Researcher: What surface does the binder cover? The target is large ribosomal subunit protein uL10: MPTDAKIRRVDDLKDRLERSSITVAADYTGISVNEMTDLRRRMREAGVDFTVVKNTLTYLASEAAGRPQVREIVQGPTVIAFGYDDPLNVARAISDYIRTTRSALSIRGAVMGDGPVLPPGDVTRMASLPPKPQLVATLLGQLQSPLQRLLGVLNGPLRNLDGVLQARIRQMESPEPSE

The starting antibody Fv is: VH: QVQLVQSGAEVKKPGSSVKVSCKASGGSIRDSALSWVRQAPGQGLEWMGWIFPMEDMTNYAQKFQGRVIITADESSNTAYMELNSLKSEDTAVYYCAKDLRLTYGPGPSYLPIALDIWGQGTMVTVSS VL: DIVLTQTPLSLPVSLGDQASISCRSSQSLLDSNGNTYLHWYLQKPGQSPKLLIYKVSNRASGVPDRFSGSGSGTDFTLKISRVEAEDLGVYFCSQDDFLRYTTFGAGTKLELK

Structure prediction before any mutation:
């Protein structure tokens, strides 16, 4: 790739990183050309901005975007999924793809805004959150400290979910009709 | 830390070429961008171009496009600047300089920022 | 290309004086991410340039705190709070357009009266 094209690619990645609400990185080792084509199509249908990256160009872009921690999740053969609105949508799209196709695609982690690196497990837990907390009873059995911390990091929409979950937990812990 | 040592002074005739070397020690030439900057006698600094060997990226100032070739040999840890079709106006001291390496959270920065380490300079005189 | 204009071109001082050097850009150096890659170098007689200040106001390693940089947009200033003999030489400002090109100002010679 000529130097000018590489510079344009770095500028493009920088812009995506700056605009993103979440950046999810995954290892595509073992992914066939046909599977990659299908993955791109599914991400597009889910509204996820998805691309294969060259790691060193991504390091340059992430440093220029003020998000150098992105380097921690961009090692080896890497694809990136960018979300610009709802970060849970991105986490779900990738996790659902992996689960339903039994893909070798492996989540390496995510970065939300300029925040800390989220490990793969946290991304997977984000994928199990509903868009709205209408299924509170189903979620109460899955509530854990890491999820509480993630809800604190995720702005706006999930604060209502946390409040509802906390209220439900208290209700379940103390519902005993005492006679 | 990193040091840059350049080849010795050269006297050239108009129309010929010069190739100046810049050997790095105390660090790899590969790990950050390296620029060439020249300074005519009594004049200011003029950027010629840079190379980032890790990505095989080069870029040249428009004034020198087509006349300058910047290369790197990672096995010898040496960068080169070749300037062709020399004119008397090319008489100058030629410097190599490596970009500042800052530390961000996950490690040393690759981002070119500013020219931190400079070679000692190589005088190239073009005269008939 | 971006043109950097330095003033004054020559600045005679006495040791202990405060010195101020201006660098003006032909267009704003503020990039879309809020970064400004404006730097200052000192070249002492017979020596290679030395980085003093990078990204407007950050002192390079080993640079005394009597050197400070400031500015935004198109106007930038290097100040020396108390000039010492070792500060004499030519000061250059420069700008970098990320991975594309670098330009330098013409220089300001700091010299004894």

Modeller: A mostly helical one. The heavy chain covers target T3, K6 and the stretch from K54 to E72, while the light chain meets V10, D11, E18 and A64. Numbering runs sequentially along each chain. Every structure and outcome here is computed, not measured.

Researcher: What does E to T at heavy position 55 do?

Modeller: Predicted binding is far weaker. In CDR-H2, E55 forms a salt bridge with target K54, lies against T56 and L57, and hydrogen-bonds to T56 and, through its backbone, K6. The mutant has no reliable placement, perhaps because threonine is too short.

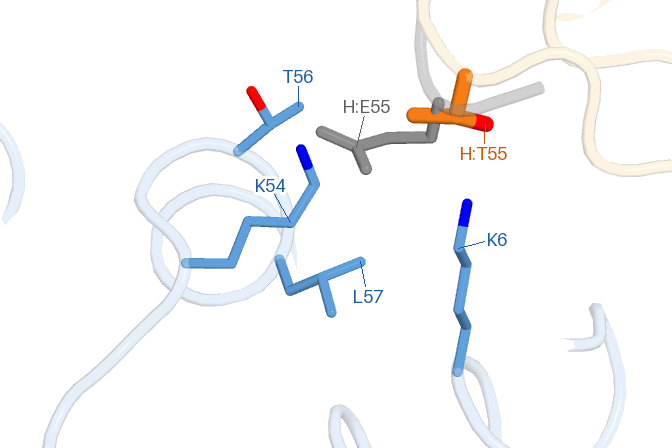
Heavy E55T overlaid on the earlier pose near target K6, K54, T56 and L57, with the old side chain gray, the new orange and target residues blue. Dashes in these pictures mark polar contacts in a single prediction; the text counts only contacts that most of the models share.

Researcher: And E to M there?

Modeller: That gives far stronger predicted binding and becomes the running best. Methionine gives up target K54 and L57, keeps the K6 backbone bond and rests on T56 and L60. Heavy D56 gains a salt bridge to K6, while heavy F52 leaves L60. A long nonpolar side chain seems to suit this patch.

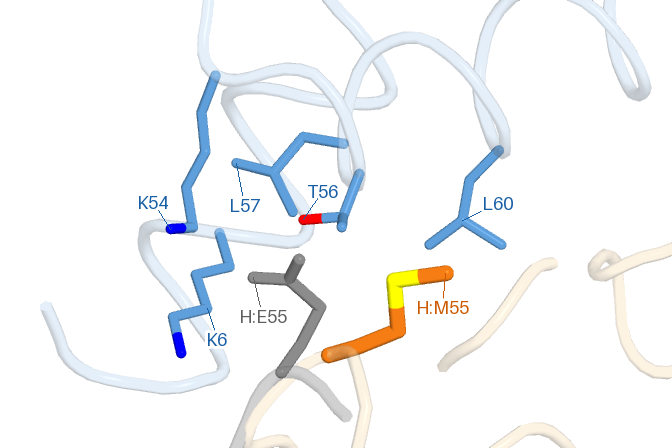
Heavy E55M with target K6, K54, T56, L57 and L60.

Researcher: How about Y to N at heavy 104, D to E at light 31 and F to L at light 98?

Modeller: Predicted binding is much weaker. The binder docks differently: heavy 104 loses target E63 and P68, light 31 trades K14 for R125, and light 98 leaves V10, D11 and A64 for S128. No single mutation can be blamed.

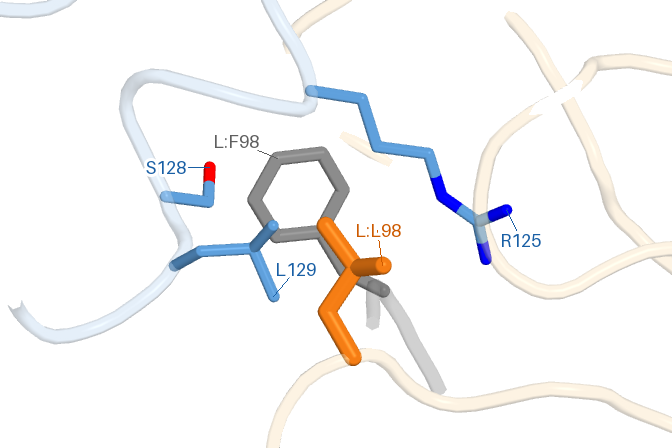
Light F98L near target R125, S128 and L129, with the old binder overlaid on the new pose.

Researcher: Just F to P at light 98?

Modeller: Far weaker binding is predicted, with no dependable pose. Proline probably cannot replace the CDR-L3 ring that covers target V10, D11 and A64, and it may distort the loop.

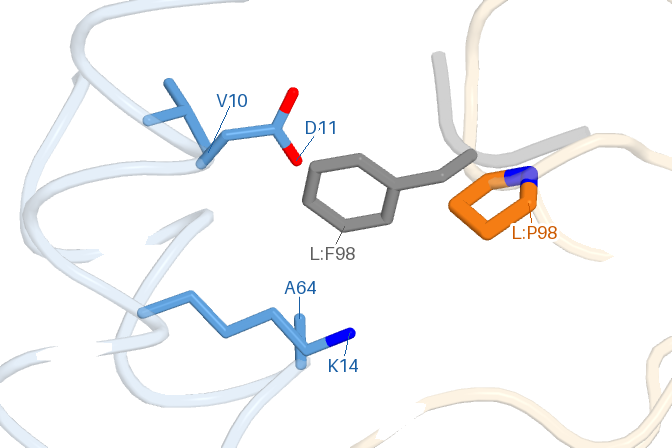
Light F98P overlaid on the earlier pose near target V10, D11, K14 and A64.

Researcher: M to V at heavy 54?

Modeller: Predicted binding is about the same, so methionine stays. It rests on target T56, which valine only grazes, suggesting that this contact contributes little.

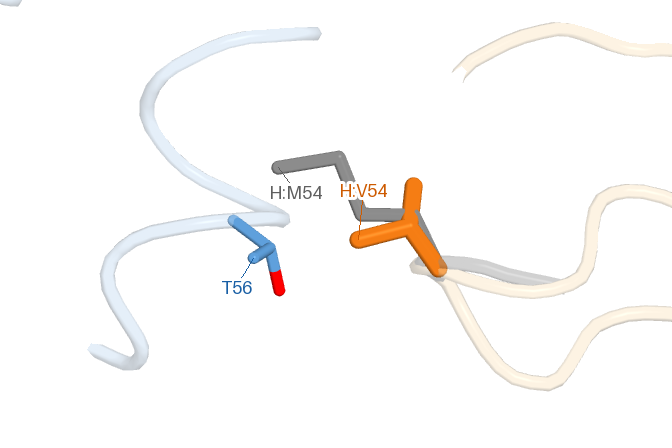
Heavy M54V with target T56.

Researcher: What about N to M at light 33?

Modeller: The mutant's predicted binding is weaker. This CDR-L1 position keeps target A65 and adds E18, but light D31 loses its salt bridge to K14. That loss may outweigh the extra packing.

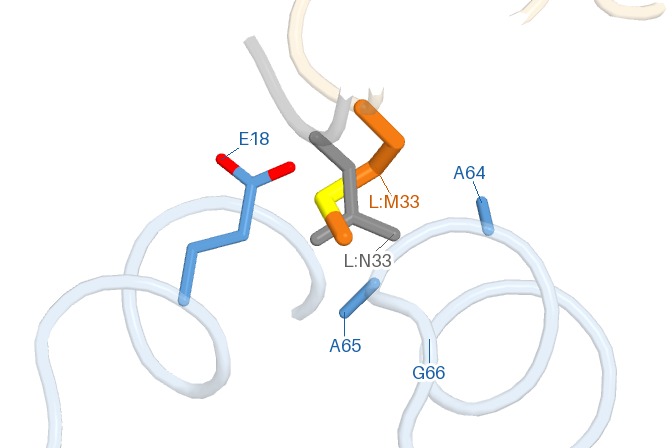
Light N33M with target E18, A64, A65 and G66.

Researcher: M to I at heavy 54, M to S at heavy 57 and N to Y at light 35?

Modeller: Together they make predicted binding far weaker, and the pose is uncertain. In the running best, M54 meets target T56, M57 covers T3 and K6, and N35 brushes A64. Lost packing at 57 or crowding at 35 could be responsible.

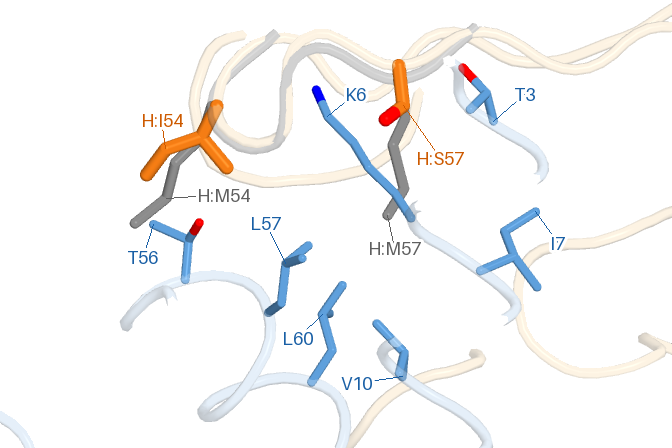
Heavy M54I and M57S overlaid on the earlier pose near target T3, K6, I7, V10, T56, L57 and L60.

Researcher: N to S at light 33?

Modeller: Predicted binding is stronger, making this the running best. Serine retains target A65 and adds hydrogen bonds to E18 and the A64 backbone. A small polar group apparently fits here better than asparagine or methionine.

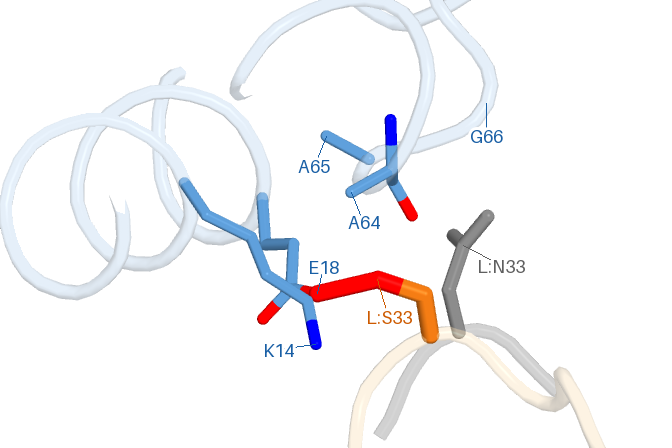
Light N33S with target K14, E18, A64, A65 and G66.

Researcher: In the heavy chain, M to W at 55, D to E at 56 and G to Y at 107?

Modeller: Binding is predicted to be much weaker, with no trustworthy pose. The mutations alter M55 on target T56 and L60, D56 paired with K6, and G107, which skims R71. Tryptophan may be too bulky, but its effect isn't isolated.

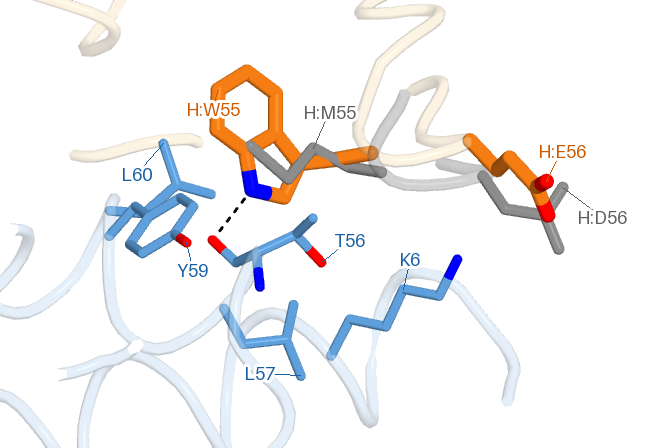
Heavy M55W and D56E with target K6, T56, L57, Y59 and L60.

Researcher: Heavy M to S at 54, Y to N at 104 and L to I at 111?

Modeller: Predicted binding becomes far weaker. None of these positions holds a stable contact: 54 loses target T56, 104 loses E63 and P68, and 111 loses L60, E63 and A64. Light F98 also leaves D11. Since valine is tolerated at 54, I suspect the CDR-H3 mutations.

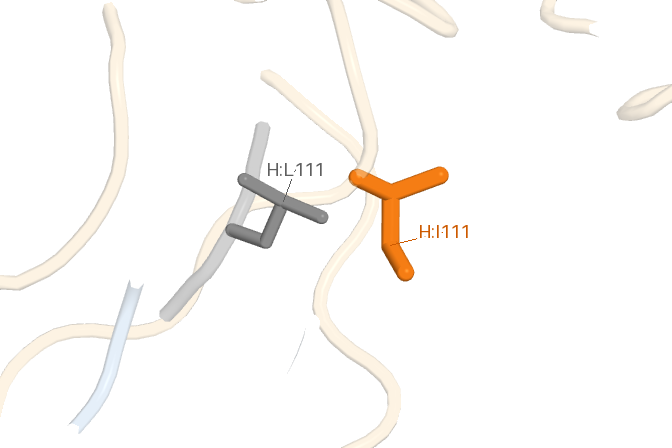
Heavy L111I with the old binder overlaid on the new pose and no target residue near enough to draw.

Researcher: S to M at heavy 109?

Modeller: It yields much weaker predicted binding. Serine only brushes target E63 and R71, whereas methionine lies against T56, Y59 and L60, with a backbone bond to R71. Heavy Y104 loses E63 and heavy Y110 loses Y59, so methionine may be displacing useful neighbours.

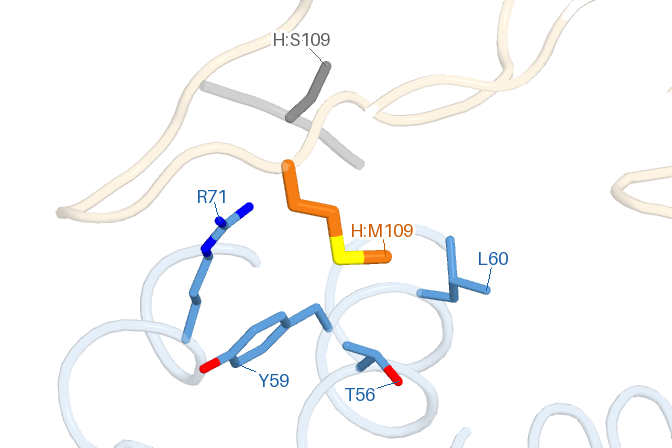
Heavy S109M near target T56, Y59, L60 and R71, with the old binder overlaid on the new pose.

Researcher: That mutation together with P to K at heavy 106 and G to Y at heavy 107?

Modeller: Predicted binding is stronger, and all three enter the running best. Position 106 lets go of target E72, but Y107 lies against R71 and E72, and M109 now meets E63 and P175. Heavy Y104 trades E63 for Q69. Replacing proline and glycine may reshape the loop to accommodate methionine, though neither change is seen alone.

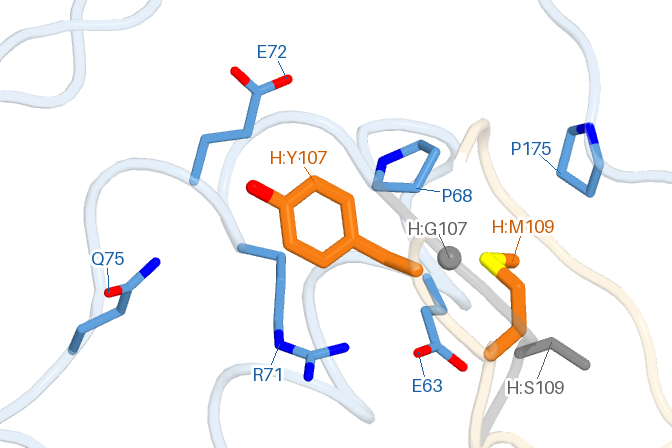
Heavy G107Y and S109M near target E63, P68, R71, E72, Q75 and P175, with the old binder overlaid on the new pose.

Researcher: R to K at light 100?

Modeller: Predicted binding is essentially unchanged, so arginine stays. It rests on target I7 and forms a salt bridge with D11. Lysine loses that bridge and only grazes I7, while light F98 gains K14, possibly compensating.

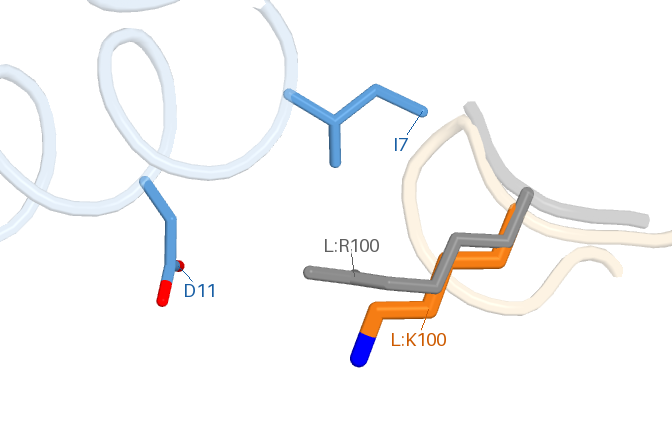
Light R100K with target I7 and D11.

Researcher: Heavy M to N at 55, R to N at 101 and L to R at 111?

Modeller: Far weaker predicted binding results, without a reliable pose. In the running best, R101 bonds through its backbone to target S178, and M55 and L111 both cover L60. Polar replacements probably suit that leucine poorly, although the effects can't be separated.

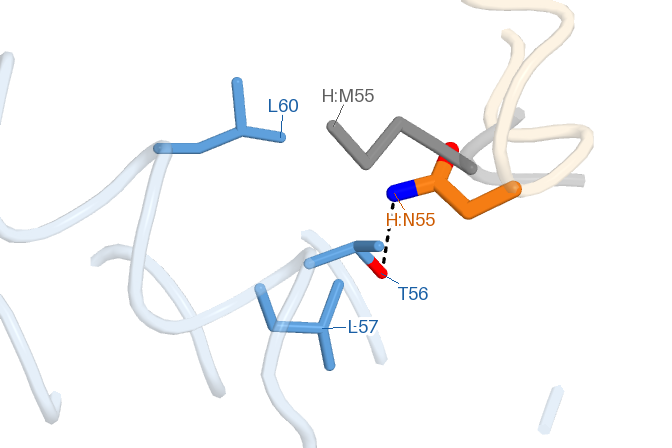
Heavy M55N with target T56, L57 and L60.

Researcher: R to M at light 100?

Modeller: Predicted binding is far weaker, and the placement is unresolved. Methionine cannot reproduce arginine's salt bridge to target D11. Since lysine is tolerated without that bridge, positive charge nearby may be what matters.

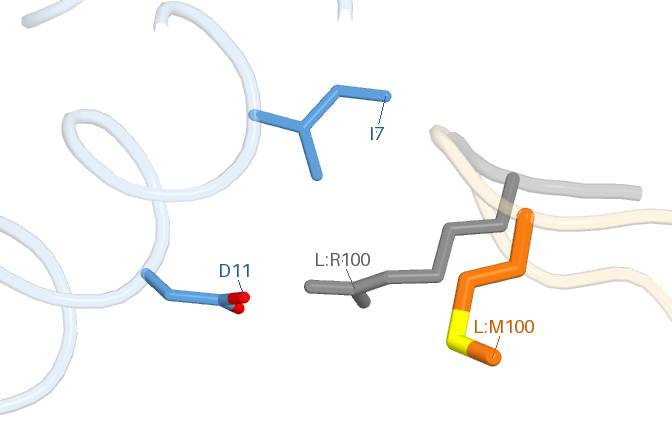
Light R100M overlaid on the earlier pose near target I7 and D11.

Researcher: Which design is best overall?

Modeller: The one carrying heavy E55M, P106K, G107Y and S109M with light N33S. Its modelled interface is confident, and its predicted binding is far stronger than the start's: VH: QVQLVQSGAEVKKPGSSVKVSCKASGGSIRDSALSWVRQAPGQGLEWMGWIFPMMDMTNYAQKFQGRVIITADESSNTAYMELNSLKSEDTAVYYCAKDLRLTYGKYPMYLPIALDIWGQGTMVTVSS VL: DIVLTQTPLSLPVSLGDQASISCRSSQSLLDSSGNTYLHWYLQKPGQSPKLLIYKVSNRASGVPDRFSGSGSGTDFTLKISRVEAEDLGVYFCSQDDFLRYTTFGAGTKLELK

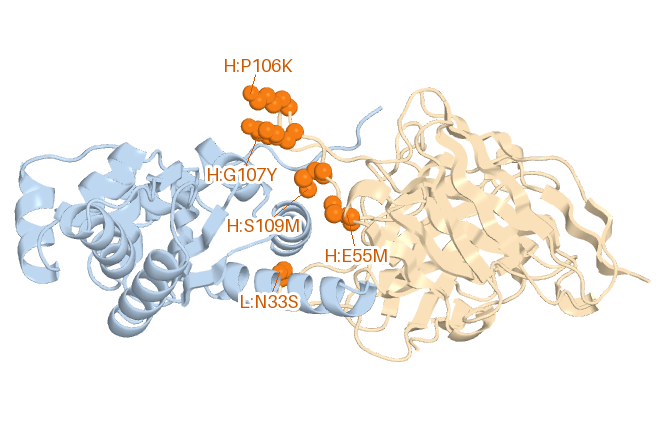
The final complex, with the target pale blue, the binder pale orange and side chains differing from the start as orange spheres.

Researcher: So what does this target want?

Modeller: The predictions favor nonpolar side chains over target L60, from heavy M55 and L111, and an aromatic ring at light 98 over V10 and A64. Around these, they favor acidic heavy D56 and light D31 facing K6 and K14, a positive light 100 near D11, and a small hydrogen-bonding light 33 beside E18. In CDR-H3, they favor tyrosines at 104 and 107 against target P68 and R71, while heavy 101 to 103 meet the target's tail at E176 to S178. Avoid threonine at heavy 55, proline at light 98, methionine at light 33 or 100, and methionine at heavy 109 without the accompanying loop mutations.